# Reshaping a nanobody against a bacterial VOC domain protein

The target, a bacterial VOC domain-containing protein, has this sequence: MAIVSGLLEIILYVKDMQRQVHFYRDVLGLPLRELAGETDFSHHFWVEFETGSCTLALHGGSEGRVGQDAPQLVFRVEDVEMARRALLGRGIKMGQYRIAAPGVKVCEGTDPEGNIFSIESRQEG

The starting binder, a 113-residue nanobody, has this one: QVQLQESGGGLVQAGGSLRLSCAASGNTSSIRAIGWYRQAPGKEREFVAAIYRLGGTNYADSVKGRFTISRDNAKNTVYLQMNSLKPEDTAVYYCASSDLKYWGQGTQVTVSS

Predicted structure:
């Protein structure tokens, strides 16, 4: 029997809850677990998103300590080049698209508070 | 169901201190954090401070350095130590669960000049 039975939650520390909720909900399209009708998150101290795999939780009170080798969120997309263009069109800092392996396309981006994320597609051929 | 109960409010002179308590009861195992909000007459409710299950804290800029939030897990109680109080801190103080579904009834804090 495994000691761990699954990934329950990822906690991302944030300084500006409104700005980060706008990115993850409105730009990336992640649905909120609660408060679906809420539009003002500036005074919220904890917000949760569904990702299909686990909860992504935004934890208020970040002091801006972001490491380059910190764990990276990787979001599934159908088409990396199209998603990259859409994110660039919304003002998101995106790196160059690349083929990471046969059938695997990736592109790194930076969220509004400097956290590195990736978008990735996988195609079996 | 979760029940939250504030206590510790009162009248205090500017420069003084108060300690608020928020006692939680019921099915509290799902609560990830407890936060304090305040509402002055005629103003919107505003965030004050939060303490998270894993020990982190968060403070509004207007109270940093003056207020300290802490927790006694054995008593299932969160404390807000308020020092160097100003008349601008006058408000009804509420504690709330992290999903903002459960709120206490509020405790009045009045800071006189």
């Amino acid at each position: 029997m495994a000691i761990v039975s699954g990934l329950l939650e990822i906690i991302l520390y944030v300084k500006d809850m409104q700005r980060q909720v706008h990115f993850y909900r409105d730009v990336l399209g992640l649905p909120l677990r609660e408060l679906a009708g809420e539009t003002d998150f500036s005074h919220h101290f904890w917000v949760e998103f569904e990702t299909g795999s686990c909860t992504l939780a935004l934890h208020g009170g970040s002091e801006g300590r972001v490491g380059q080798d910190a764990p990276q969120l990787v979001f599934r997309v159908e088409d990396v080049e199209m998603a990259r263009r859409a994110l660039l069109g919304r003002g998101i800092k995106m790196g160059q698209y690349r083929i990471a392996a046969p059938g695997v396309k990736v592109c790194e981006g930076t969220d509004p508070e400097g956290n590195i994320f990736s978008i990735e597609s996988r195609q079996e051929g | 169901q979760v029940q939250l109960q504030e206590s510790g409010g009162g009248l205090v002179q500017a420069g003084g201190s108060l300690r608020l308590s928020c006692a939680a009861s019921g099915n509290t195992s799902s609560i990830r954090a407890i936060g304090w909000y305040r509402q002055a007459p005629g103003k919107e409710r505003e965030f004050v401070a939060a303490i998270y299950r894993l020990g982190g804290t968060n403070y509004a800029d207007s109270v940093k350095g003056r207020f300290t939030i802490s927790r006694d897990n054995a008593k299932n109680t969160v404390y807000l130590q308020m020092n160097s109080l100003k008349p601008e801190d006058t408000a009804v103080y509420y504690c709330a669960s992290s999903d903002l579904k459960y709120w206490g009834q509020g405790t009045q804090v009045t800071v006189s000049s």

Numbering runs sequentially along each chain, without an antibody scheme. Every structure and binding outcome here is computed, not measured.

The site spans the target's strand residues E9, W46, H59 and G60 and its loop residues H43, H44, F45 and G61. The binder's A33, Y37, F47, A50, Y52 and S98 surround target F45, and its R32 forms a salt bridge with E9. Each mutant is built from and compared with the reference, the best design so far.

## 1. Positions 34, 35, 97 and 98

This mutant changes I to F at position 34, G to S at 35, S to R at 97 and S to R at 98. The binder's I34, G35 and S97 only graze target F45, while S98 packs against F45 and W46.

Should the binder carry these changes, its predicted affinity will fall. No reliable pose emerges. Long, charged arginines may fit poorly beside an aromatic patch, but no single change can be blamed.

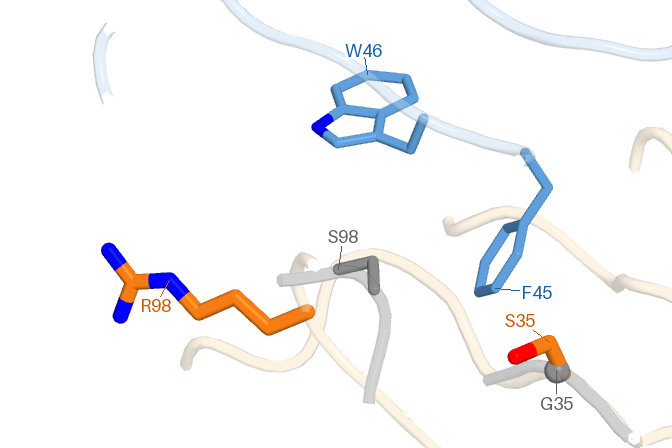
S to R at 98 and G to S at 35, laid onto the reference pose near target F45 and W46, with old side chains gray, new ones orange and target residues blue. The close-ups each come from a single predicted structure, whose polar contacts are dashed; a bond that most other predictions lack is treated as absent in the text.

## 2. Position 52

The change is Y to D at position 52, in CDR2. The tyrosine hydrogen-bonds to the backbone of target F45 and packs against F45, W46 and H59.

So here's the deal with this mutant: it is predicted to bind better, and it becomes the reference. D52 hydrogen-bonds to target Y13 and still rests on W46 and H59. The binder's A33 now reaches W46, its T57 backbone bonds to R65, and its R53 replaces R32 as the partner of E9. A short polar side chain probably lets the loops settle more snugly.

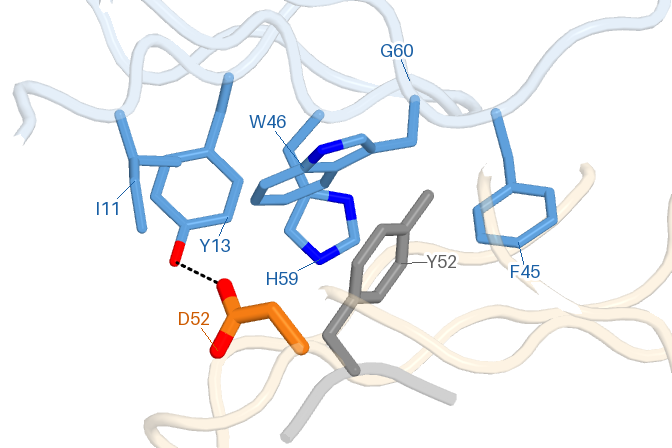
Y to D at 52, with target I11, Y13, F45, W46, H59 and G60.

## 3. Position 52

Here D changes to K at position 52, replacing the aspartate that bonds to target Y13 and packs against W46 and H59.

Carrying K52, the binder is predicted to bind far worse than the reference, and it has no dependable pose. Lysine is longer, positive and unable to accept a hydrogen bond, any of which could spoil the fit.

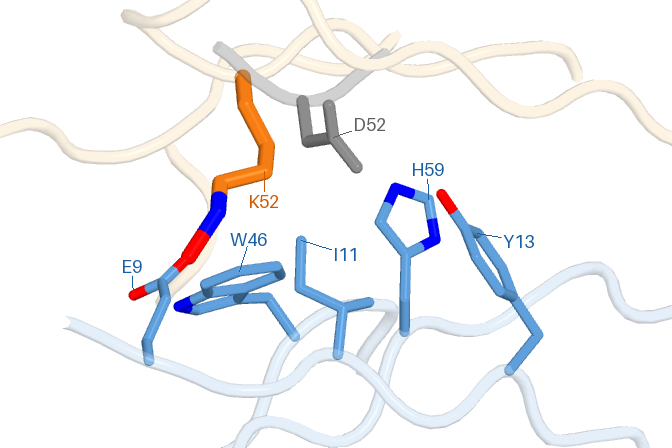
D to K at 52, with target E9, I11, Y13, W46 and H59.

## 4. Positions 32 and 54

This mutant changes R to K at position 32 and L to V at 54. The binder's R32 packs against target W46 and E48 and forms a salt bridge with E48, but lies near the target's like-charged R33. L54 brushes I11.

For this mutant, we'd expect stronger binding, and it becomes the reference. K32 keeps the salt bridge and W46 contact, still near R33, while V54 grazes I11 and Y13. The binder's A50 gains packing on H59, its N58 trades a bond to the backbone of G60 for one to that of V14, and its R53 loses E9. Smaller side chains may ease the fit, though their contributions cannot be separated.

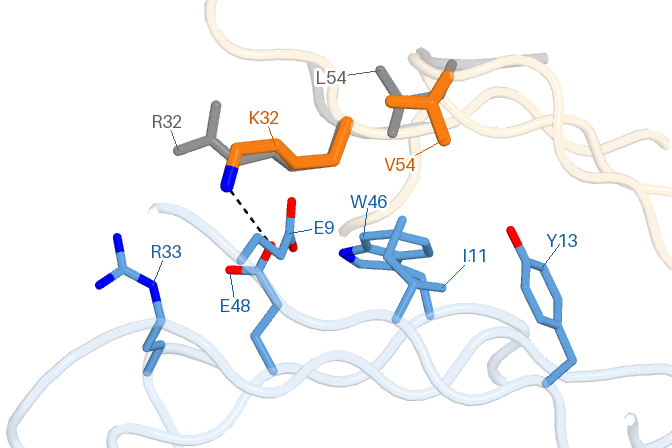
R to K at 32 and L to V at 54, with target E9, I11, Y13, R33, W46 and E48.

## 5. Position 35

The change is G to A at position 35, where the glycine makes only slight contact with target F45.

Should the binder carry A35, its predicted affinity will hold steady, so the reference stays. The new methyl group packs against F45, but the binder's N58 loses its bond to target V14, perhaps offsetting the gain.

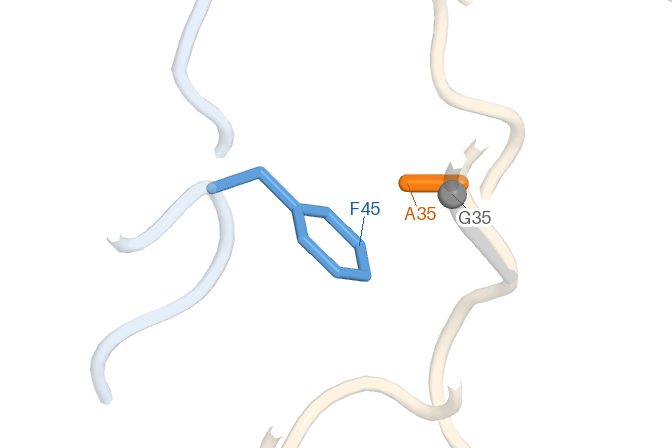
G to A at 35, with target F45.

## 6. Positions 34, 35, 97 and 98

This mutant changes I to L at position 34, G to L at 35, S to L at 97 and S to R at 98. The first three residues skim target F45, and S98 lies against F45 and W46.

This mutant is predicted to bind far worse, with no trustworthy pose. Like mutant 1, it enlarges several small residues around F45 and includes R98, so crowding is a plausible cause.

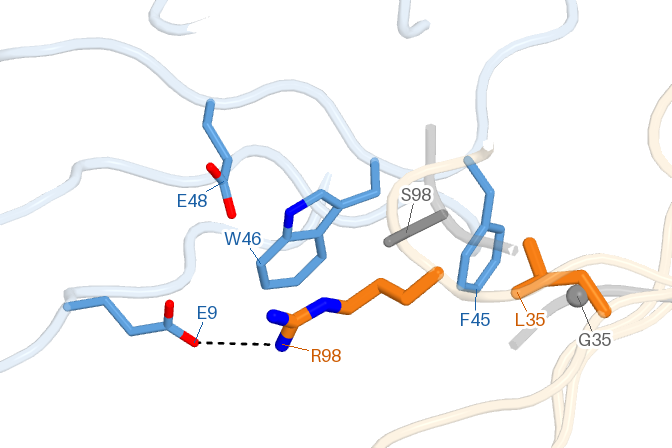
S to R at 98 and G to L at 35, with target E9, F45, W46 and E48.

## 7. Positions 32, 33, 59 and 100

The changes are K to T at position 32, A to P at 33, Y to I at 59 and L to F at 100. The binder's K32 pairs with target E48, A33 packs against F45 and W46, Y59 bonds through its backbone to S62, and L100 rests on H44 and F45.

Carrying these changes, the binder is expected to bind far worse, and its placement is uncertain. Threonine cannot keep the salt bridge, proline may distort CDR1, and phenylalanine adds bulk. Any of these could contribute.

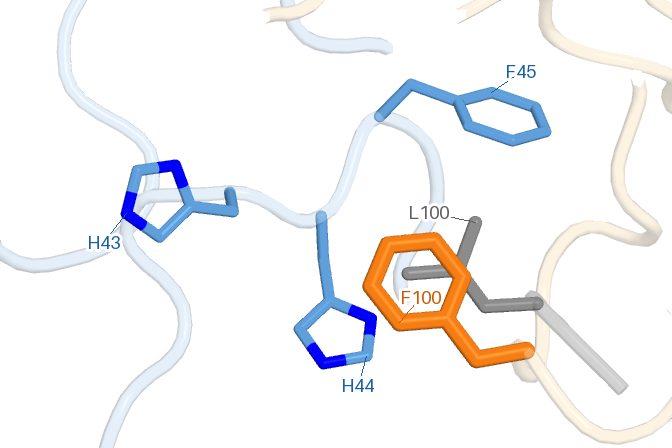
L to F at 100, with target H43, H44 and F45.

## 8. Positions 35, 50, 56 and 100

This mutant changes G to K at position 35, A to L at 50, G to A at 56 and L to T at 100. The binder's G35 grazes target F45, and G56 grazes Y13, H59 and R65. A50 packs against F45 and H59, and L100 against H44 and F45.

For this mutant, we'd expect far weaker binding. No clear pose is found. Three small residues grow while a hydrophobic one shrinks, so both crowding and lost packing are possible.

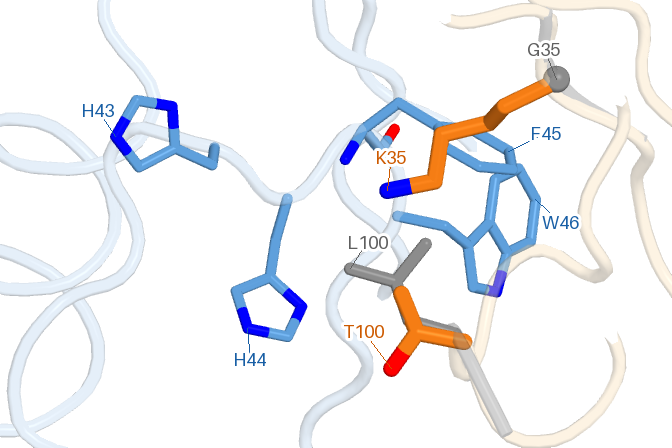
L to T at 100 and G to K at 35, laid onto the reference pose, with target H43, H44, F45 and W46.

## 9. Position 98

The change is S to N at position 98, in CDR3, where serine packs against target F45 and W46.

Should the binder carry N98, its predicted affinity will stay about level, and the change is not kept. Asparagine touches the same rings, suggesting room for a slightly larger neutral residue but no benefit from it.

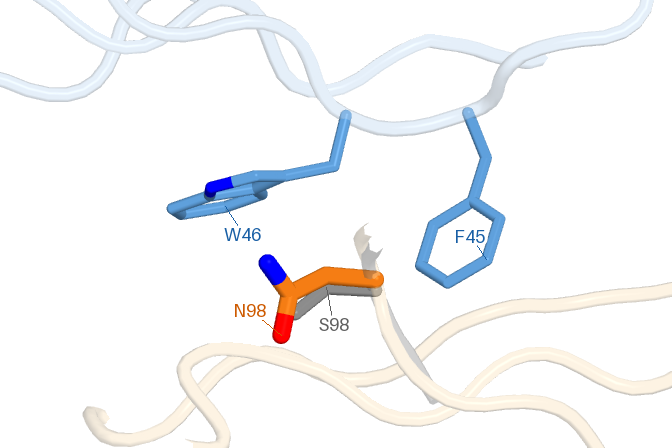
S to N at 98, with target F45 and W46.

## 10. Position 56

Here G changes to S at position 56. This CDR2 glycine lightly touches target Y13, H59 and R65.

So here's the deal with S56: predicted binding is far worse, and no convincing pose remains. Such faint contacts don't explain the loss. The loop may need a backbone shape or close approach that only glycine allows, which would also fit mutant 8 with its A56.

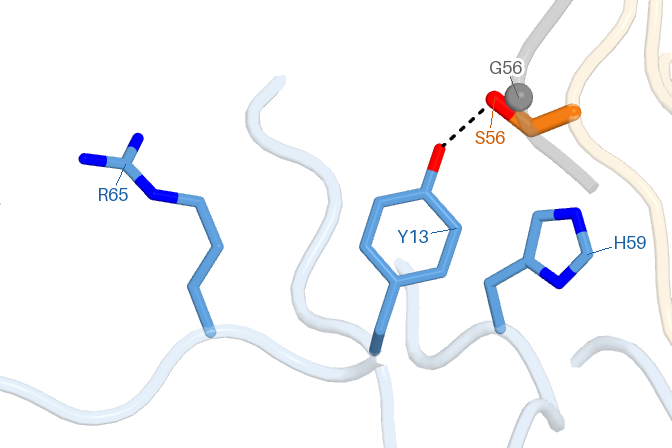
G to S at 56, with target Y13, H59 and R65.

## 11. Positions 50 and 59

This mutant changes A to L at position 50 and Y to H at 59. The binder's A50 packs against target F45 and H59, while its Y59 holds S62 through backbone hydrogen bonds.

Carrying both, the binder is predicted to bind far worse and lacks a reliable pose. L50, also in mutant 8, may overfill the space beside F45, though neither change is tested alone.

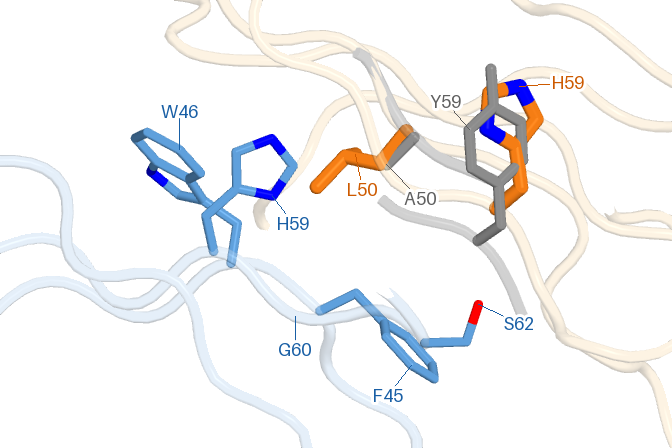
A to L at 50 and Y to H at 59, with target F45, W46, H59, G60 and S62.

## 12. Positions 53 and 97

The changes are R to Y at position 53 and S to T at 97. The binder's R53 now has no consistent target contact, and S97 just reaches F45.

For this mutant, we'd expect binding on par with the reference, which stays. Y53 hydrogen-bonds to target E9 and packs against E9 and W46, while T97 remains marginal. The added contacts bring no evident gain.

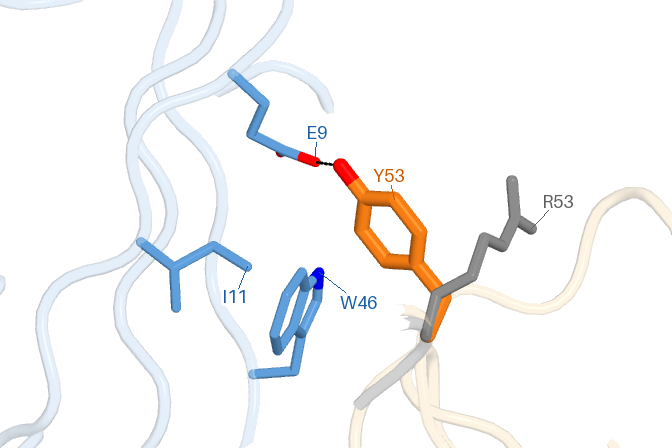
R to Y at 53, with target E9, I11 and W46.

## 13. Position 53

This time R changes to Y at position 53 alone, replacing an arginine with no lasting hold on the target.

Should the binder carry only Y53, its predicted affinity will hold steady, leaving the reference in place. The tyrosine again engages target E9 and W46, so T97 was probably not masking a benefit. Burying part of a charged glutamate may cost what the new bond earns.

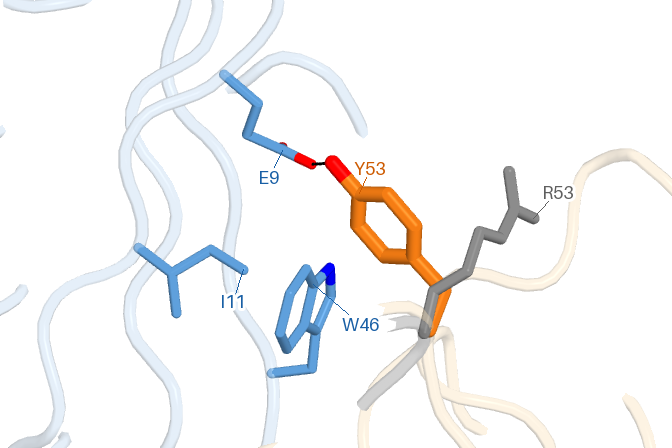
R to Y at 53 alone, with target E9, I11 and W46.

## 14. Position 59

The change is Y to E at position 59, whose backbone hydrogen-bonds to target S62.

This mutant is predicted to bind about the same and is set aside. E59 keeps those bonds, probably because they need no particular side chain. The binder's F47 loses contact with target G61, and its N58 with V14, at little apparent cost.

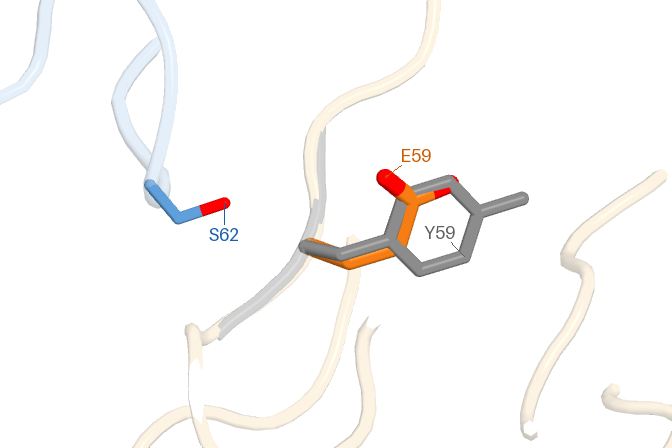
Y to E at 59, with target S62.

## 15. Positions 34, 35, 53 and 59

This mutant changes I to M at position 34, G to A at 35, R to Y at 53 and Y to K at 59. The binder's I34 and G35 graze target F45, R53 has no steady partner, and Y59 bonds to S62 through its backbone.

Carrying all four, the binder is predicted to bind better and becomes the reference. A35 packs against F45, Y53 engages E9 and W46, M34 still only grazes F45, and K59 keeps the backbone bonds. A35 and Y53 are each neutral alone, so the gain may come from M34, from K59 or from small effects adding up.

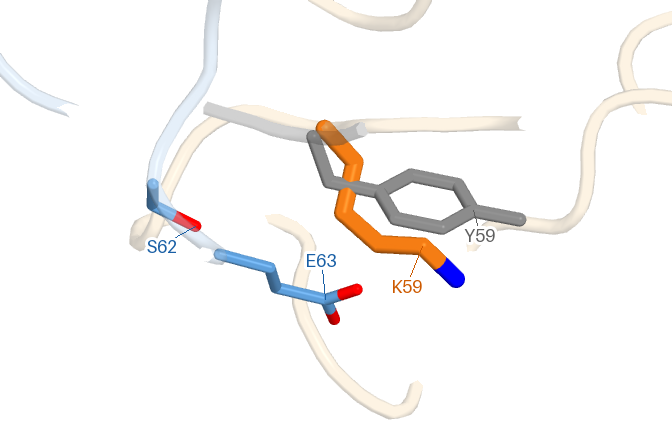
Y to K at 59, with target S62 and E63.

## 16. Position 52

The change is D to E at position 52. The aspartate now hydrogen-bonds to target Y13 and H59 and packs against W46 and H59.

For the E52 mutant, we'd expect far weaker binding, so D52 stays. Glutamate keeps these contacts and adds I11, and the binder's N58, K59 and D61 gain packing on target H59, E63 and S62, respectively. However, its A50 loses H59 and its Y53 loses E9. The extra methylene probably displaces neighbouring residues, so keeping the charge is not enough.

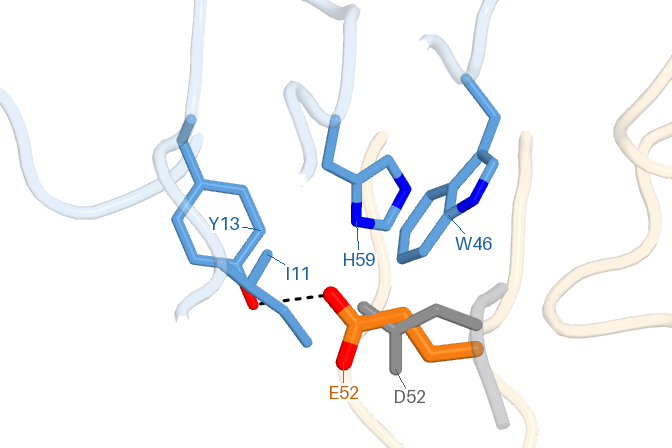
D to E at 52, with target I11, Y13, W46 and H59.

## What this target wants

The best design overall is mutant 15: QVQLQESGGGLVQAGGSLRLSCAASGNTSSIKAMAWYRQAPGKEREFVAAIDYVGGTNKADSVKGRFTISRDNAKNTVYLQMNSLKPEDTAVYYCASSDLKYWGQGTQVTVSS

It carries K32, M34, A35, D52, Y53, V54 and K59. It is predicted to bind far better than the starting nanobody, with moderate confidence in the modelled interface.

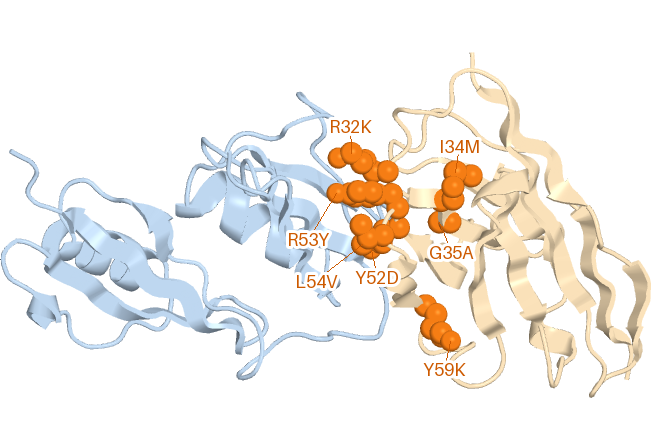
The final complex, with the target pale blue, the binder pale orange and side chains that differ from the start as orange spheres.

The predictions favor a close fit around target F45 and W46. Small binder residues at 33, 35, 50 and 98 line this patch, with Y37, F47 and L100 completing the packing. Mutants that put large side chains at 35, 50 or 98 all fare worse, though always alongside other changes.

In CDR2, they favor a short acidic residue at 52, bonding to target Y13 and H59, and glycine at 56. Binder positions 57 to 59 hold the target's stretch from H59 to R65, largely through hydrogen bonds involving backbone, and position 59 accepts either charge. At the acidic edge, the binder's K32 pairs with target E9 and E48, while its Y53 adds a bond to E9 that is not decisive alone.

The predictions argue against lengthening residue 52, replacing G56 or crowding F45, and they show that extra contacts need not mean tighter binding.